# Side-chain swaps in a minibinder for a cytidylyltransferase

The target is 2-C-methyl-D-erythritol 4-phosphate cytidylyltransferase from Bacillaceae.

Target sequence: MQYKVIIPAAGSGSRMGAGYNKLFLKIINLPIIELTLKIFGEDPRCNEIILPIKESEKQFFETLNLPSFIQKKITFVKGGSERQESVYNGLASIKDTESYILVHDGARPFVTNAVIERILEKVNEHDAVICAVPMKDTIKKVVNHEVIETIDRSTLWGVQTPQAFTYKCLIEAHQKAIENGFLGTDDASLVEWNGSKVFVVNGDYNNIKVTTKEDLFFAKTIYEQYRS

Starting binder: SEEEETEEEREAKEKAVQAMRNLLDDRAEDMEEEGLDSEEDKQELVEFMKDMFLDFIKNLGIKFTAEELQEVMDEIADRVMNR

Predicted structure:
Amino acid sequence: MQYKVIIPAAGSGSRMGAGYNKLFLKIINLPIIELTLKIFGEDPRCNEIILPIKESEKQFFETLNLPSFIQKKITFVKGGSERQESVYNGLASIKDTESYILVHDGARPFVTNAVIERILEKVNEHDAVICAVPMKDTIKKVVNHEVIETIDRSTLWGVQTPQAFTYKCLIEAHQKAIENGFLGTDDASLVEWNGSKVFVVNGDYNNIKVTTKEDLFFAKTIYEQYRS
Amino acid sequence: SEEEETEEEREAKEKAVQAMRNLLDDRAEDMEEEGLDSEEDKQELVEFMKDMFLDFIKNLGIKFTAEELQEVMDEIADRVMNR
């Protein structure tokens, strides 16, 4: 089964409170984005990595220390002002509309082949498949620092990426969102909004999104476990 | 012995510095948009950009002299702190 992955990397919303692209921050001397790109670049099922970027950063992405066989898989496209637009720009560049499309956060450098495999096993049967983990903590609805309600967490999952789709399912959801001015929180939300069902497989609690200084601390520990 | 710099080596250094300048200008716009203007925010950007530039020239195989490199590092700091 062949797929393409879109990794939006235009970096317009830094959670570390700095005006720079946090994908270039390092985990044990390796840029986060380099780690993420290696995962998909080394997967023989992945035939293209589409990387929406800011033009000013293109040369910095081009000079990442990646094997040439991975560099050959990378296609740069112009990023948008928002993540959703960046993903759409990636989709619009795709000529092989029969491929499955994964969308993955560049800041998730620890996704495993096992998670990717679980997604790919289900995408044949479903037009949209995401990975997620069950919520561990009790969830409260809070307004103005007051607890309004305890939410039943037994049906709540923390969503991760990759998220996988048929090309048709994803491009139609994006086109409808553009036509209606709809901004979703992720690609699955666009597909849901457009009326398609989304199937969930188990993710991995180590498949964290590295967005804060605390995340960098945990990321170093996870990296050391995986590099052996 | 110190080796004479070729035209190709000089042009590569100039292109690398210009890439850094373009990126700094783009980052300054982002910082203004997000309201990130404290001395701490600016210093964090300076250190990030210095490290990113070092990786960039290393991966390109471009060798700067210590003096040339210090000039670039000073420019990074100046462009960020005086924005």

All structures and binding effects described here are computed predictions rather than measurements.

## A19S and F48I

With A19S and F48I, the candidate is a much poorer predicted binder than its parent, the starting design. In the first helix, S19 trades alanine's packing on target F60 for a hydrogen bond to Q59. In the second, I48 keeps target Y20 and L25 but loses F24. Reduced aromatic packing may be the cost, though neither swap is isolated.

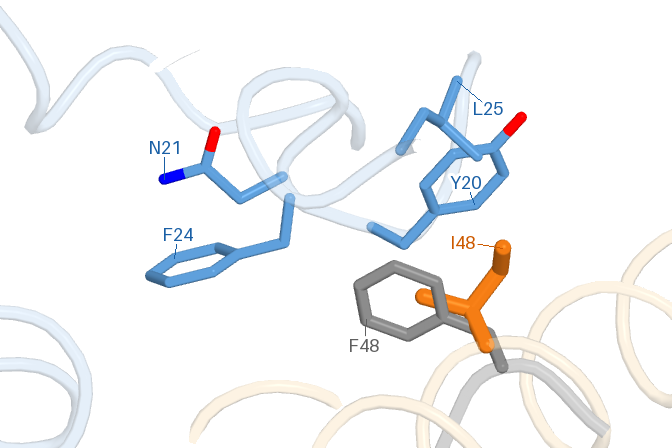
F48I beside target Y20, N21, F24 and L25, with the old side chain gray, the new one orange and target residues blue. Dashes in these pictures mark polar contacts in a single prediction; the text follows the consensus of the predictions, so the two can differ.

## E44H

E44H weakens the modelled interaction. The second-helix glutamate lies against target A18 and Y20 and hydrogen-bonds to the tyrosine, which histidine only grazes. Binder R27 gains contact with target K54, so crowded positive charges may contribute.

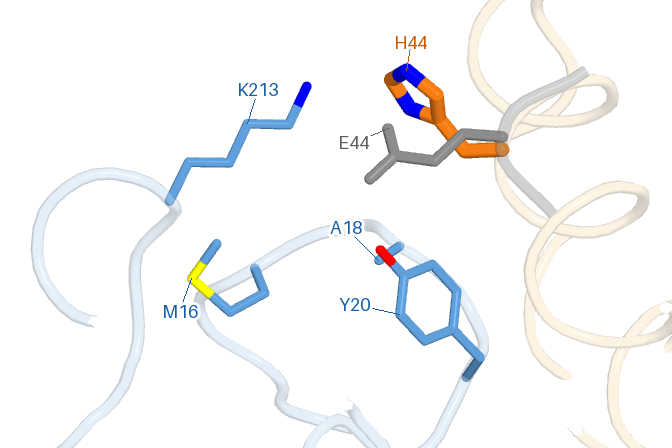
E44H with target M16, A18, Y20 and K213.

## E44L and L60P

Together, E44L and L60P are predicted to destabilize the complex severely, and no reliable pose emerges. Leucine cannot reproduce E44's hydrogen bond to target Y20. Proline, lacking a backbone NH, may distort the second helix where L60 meets target T63.

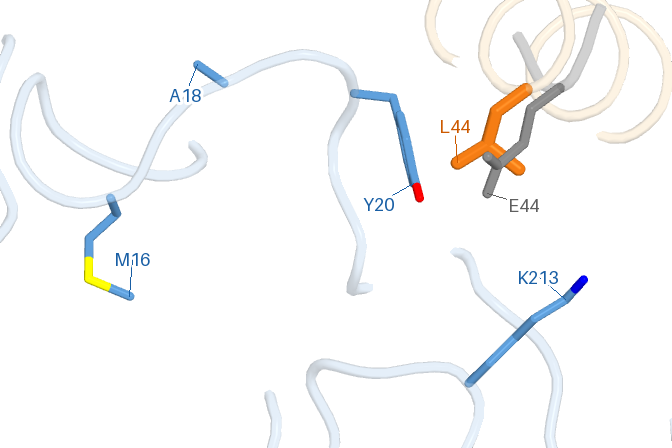
E44L with target M16, A18, Y20 and K213.

## R27N

The R27N candidate is expected to be a stronger binder and becomes the parent. In the first helix, arginine forms a salt bridge with target E57 and a hydrogen bond to the G19 backbone, but sits near positively charged K54. Asparagine keeps only the packing against target Y20. Relief from repulsion plausibly outweighs the lost bonds.

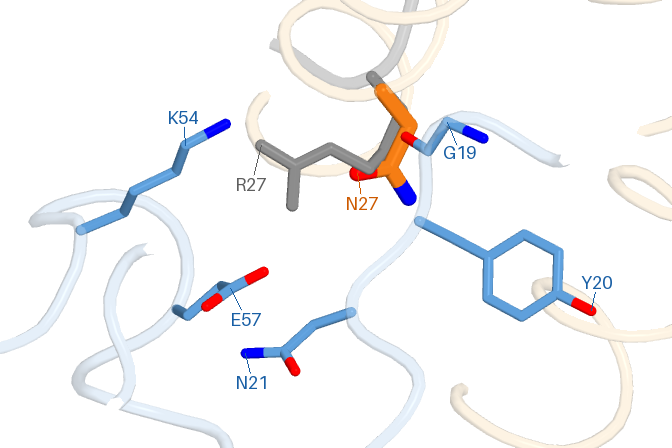
R27N among target G19, Y20, N21, K54 and E57.

## E2S

E2S leaves predicted binding essentially unchanged and is not kept. Neither residue at this N-terminal loop position steadily touches the target. A salt bridge appears between binder D30 and target R15, without evident benefit.

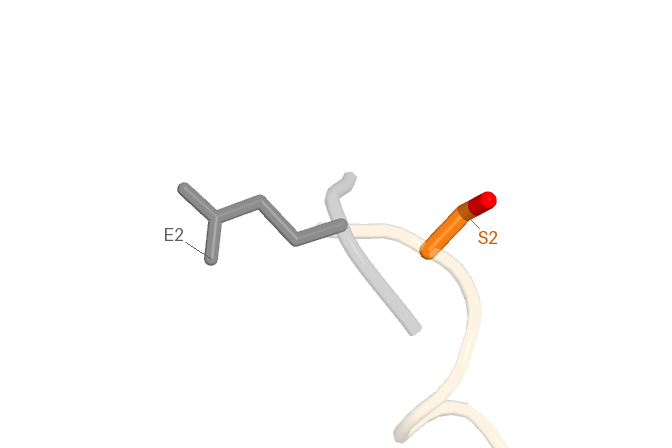
E2S, with no target residue near enough to draw.

## L23F and E34D

Combining L23F and E34D gives a poorer predicted binder. Both lie in the first helix. F23 adds target F24 to leucine's contacts with E57 and F60, while D34 hydrogen-bonds to target S14, which glutamate merely brushes. Binder N27 also gains hydrogen bonds, and M31 reaches target Y20. These added contacts do not explain the decline.

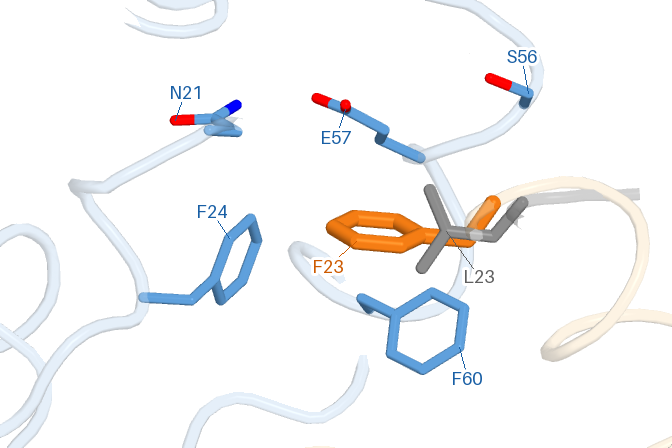
L23F among target N21, F24, S56, E57 and F60.

## K15Y and N27F

With K15Y and N27F, the modelled interaction gets much weaker. Y15 reaches target Q59, where lysine has no lasting contact, and F27 touches target N21 as well as Y20. A bulky ring may suit the polar surroundings of position 27 poorly, but either swap could be responsible.

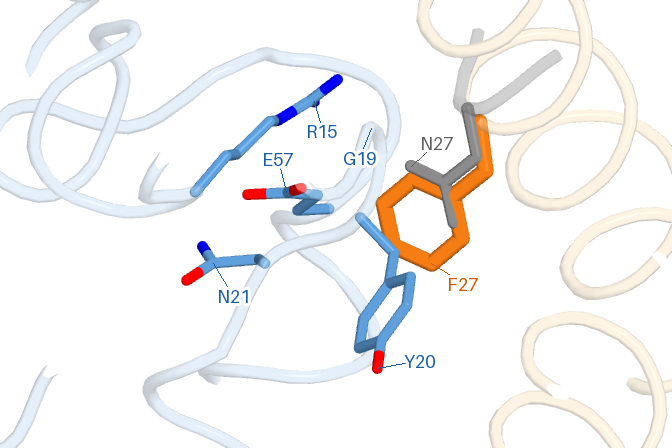
N27F among target R15, G19, Y20, N21 and E57.

## D51N and D55P

The pair D51N and D55P is predicted to destabilize the complex greatly. In the parent, both second-helix aspartates form salt bridges with target K26. The candidate removes both charges, risks kinking the helix with proline, and cannot be placed with confidence.

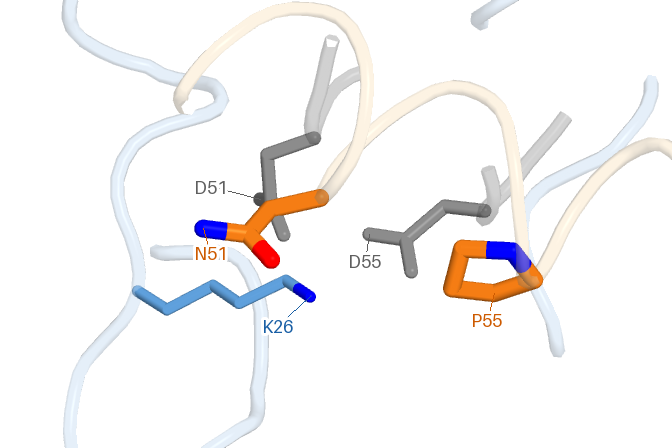
D51N and D55P near target K26, with the candidate laid onto the parent's pose.

## L23F and L36F

Pairing L23F with L36F yields a candidate expected to bind more weakly. F23 again reaches target F24, and F36, in the loop between the helices, adds target G19 to leucine's contacts with G17 and A18. Both candidates carrying F23 decline, casting suspicion on that ring without isolating it.

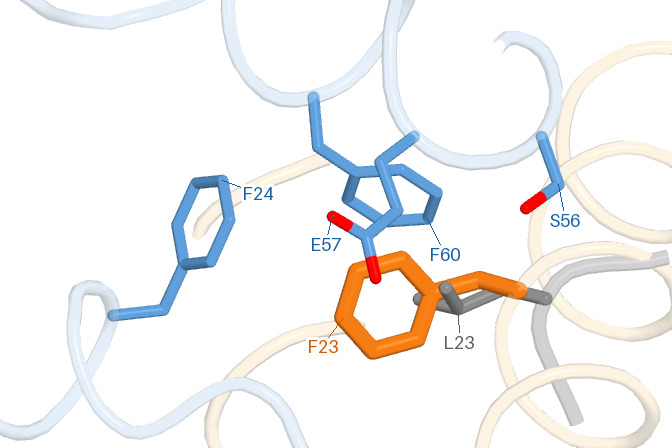
L23F beside target F24, S56, E57 and F60.

## L23Y

L23Y alone makes a far poorer predicted binder. Tyrosine retains packing on target E57 and F60 and adds hydrogen bonds to E57 and the N21 backbone, but binder A19 loses F60. Taken with the phenylalanine candidates, this suggests that an aromatic ring is too bulky here.

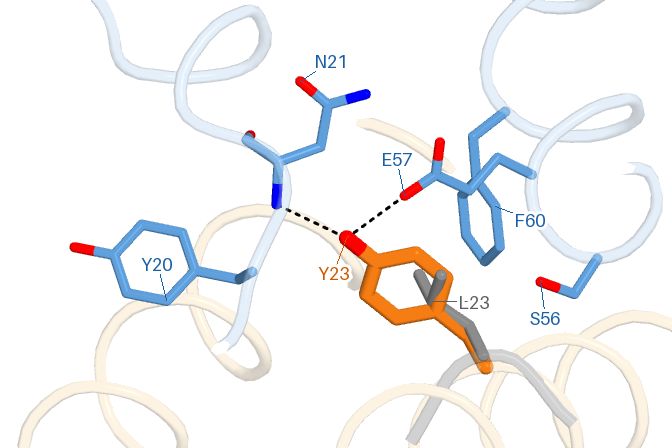
L23Y among target Y20, N21, S56, E57 and F60.

## L36Q and F56S

The modelled interaction weakens with L36Q and F56S. Q36 gives up leucine's hold on target G17 and A18. In the second helix, F56 spans target Q59, F60 and T63, whereas serine touches only F60. Contacts also shift along the first helix, but lost hydrophobic packing at either swapped site is a likely cause.

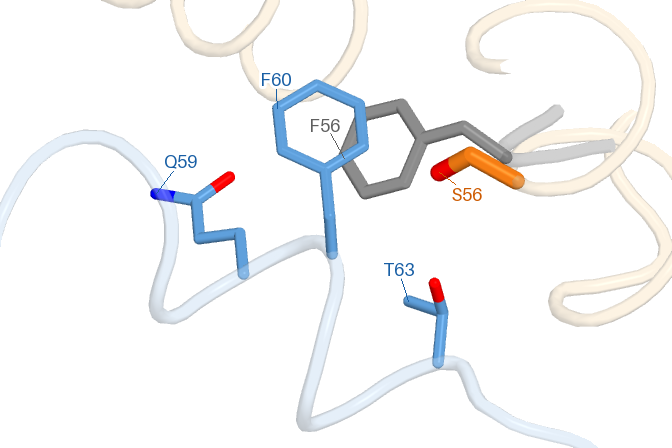
F56S beside target Q59, F60 and T63.

## N27T

N27T makes little difference to predicted binding, so asparagine stays. Threonine loses target Y20 and only skims G19, while binder M20 gains contact with target F60. This fits the idea that being small and neutral matters more here than any particular contact.

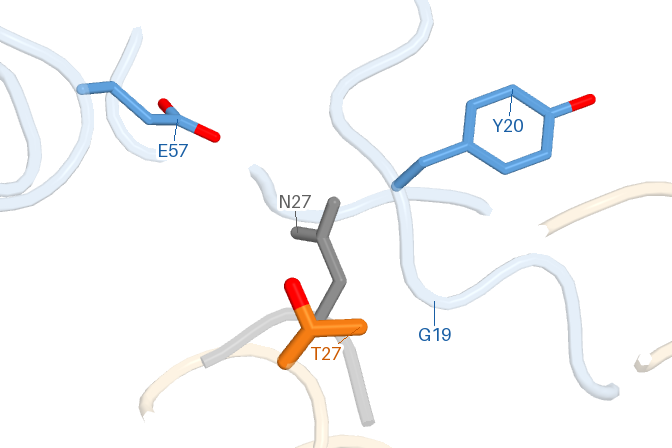
N27T near target G19, Y20 and E57.

## M52F and L60M

A candidate carrying M52F and L60M is expected to be a much weaker binder, and its pose is uncertain. In the parent's second helix, M52 rests against target F24 and F60, and L60 against T63. A rigid ring may overcrowd position 52, although L60M could also contribute.

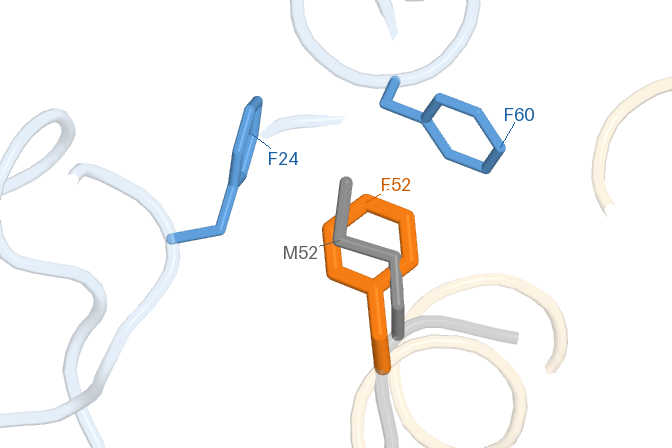
M52F beside target F24 and F60.

## E44N

With E44N, the modelled interaction is about as strong as before, and the swap is not carried forward. Like histidine, asparagine gives up the hydrogen bond and most contact with target Y20. That bond therefore seems dispensable in this parent, and its loss alone may not explain E44H.

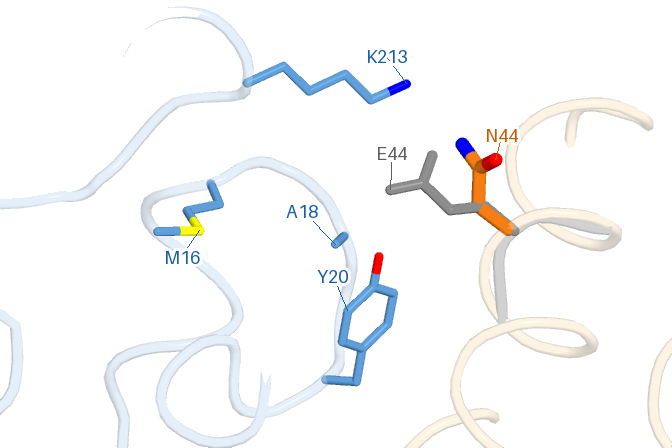
E44N with target M16, A18, Y20 and K213.

## L45Q and M52L

L45Q and M52L together are predicted to stabilize the complex, and both are kept. In the second helix, Q45 preserves leucine's packing against target Y20 and adds a hydrogen bond to the G19 backbone. L52 meets target F24 and F60 as methionine does, with a less flexible side chain. Either or both could supply the gain.

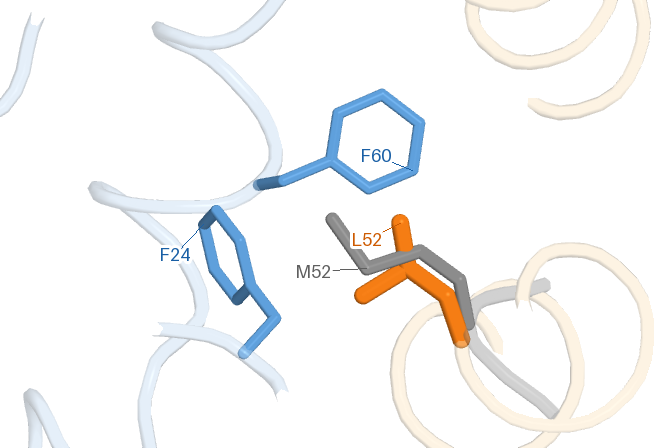
M52L beside target F24 and F60.

## What this target wants from a binder

The best design carries R27N, L45Q and M52L. It has a confidently modelled interface and is a far better predicted binder than the start.

Final binder: SEEEETEEEREAKEKAVQAMRNLLDDNAEDMEEEGLDSEEDKQEQVEFMKDLFLDFIKNLGIKFTAEELQEVMDEIADRVMNR

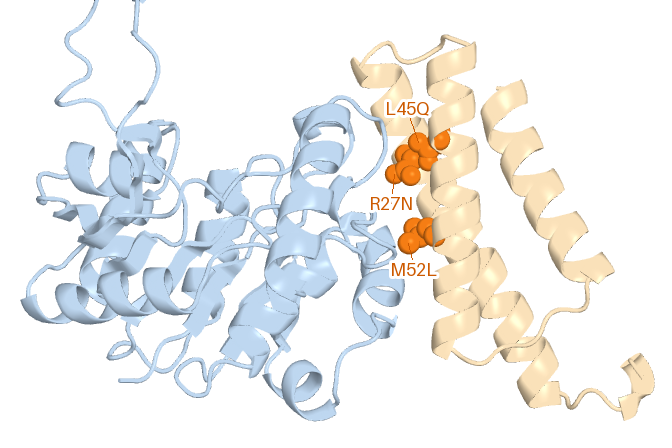
The final complex, with the target pale blue, the binder pale orange and side chains that differ from the start as orange spheres.

The predictions favor a closely fitted hydrophobic center over target F24 and F60, with aliphatic binder residues A19, L23 and L52 alongside aromatic F48 and F56. Binder L36 covers target G17 and A18, and L60 rests on T63. Support for most of these comes from paired swaps, so individual contributions remain uncertain.

Near target G19 and Y20, the predictions favor a small, neutral polar residue at binder position 27 and, in combination with L52, glutamine at 45. Position 44 accepts glutamate or asparagine. The best design also retains acidic partners for the target's lysines, D30 for K54 and D51 and D55 for K26, while binder D26 and N59 hydrogen-bond to target S56 and the T63 backbone.

The models argue against aromatics at 23, arginine at 27 and histidine at 44, and more tentatively against rings at 27 or 52 and proline in the second helix. Extra contacts often accompany weaker predicted binding, so fit and charge appear to be the better guides.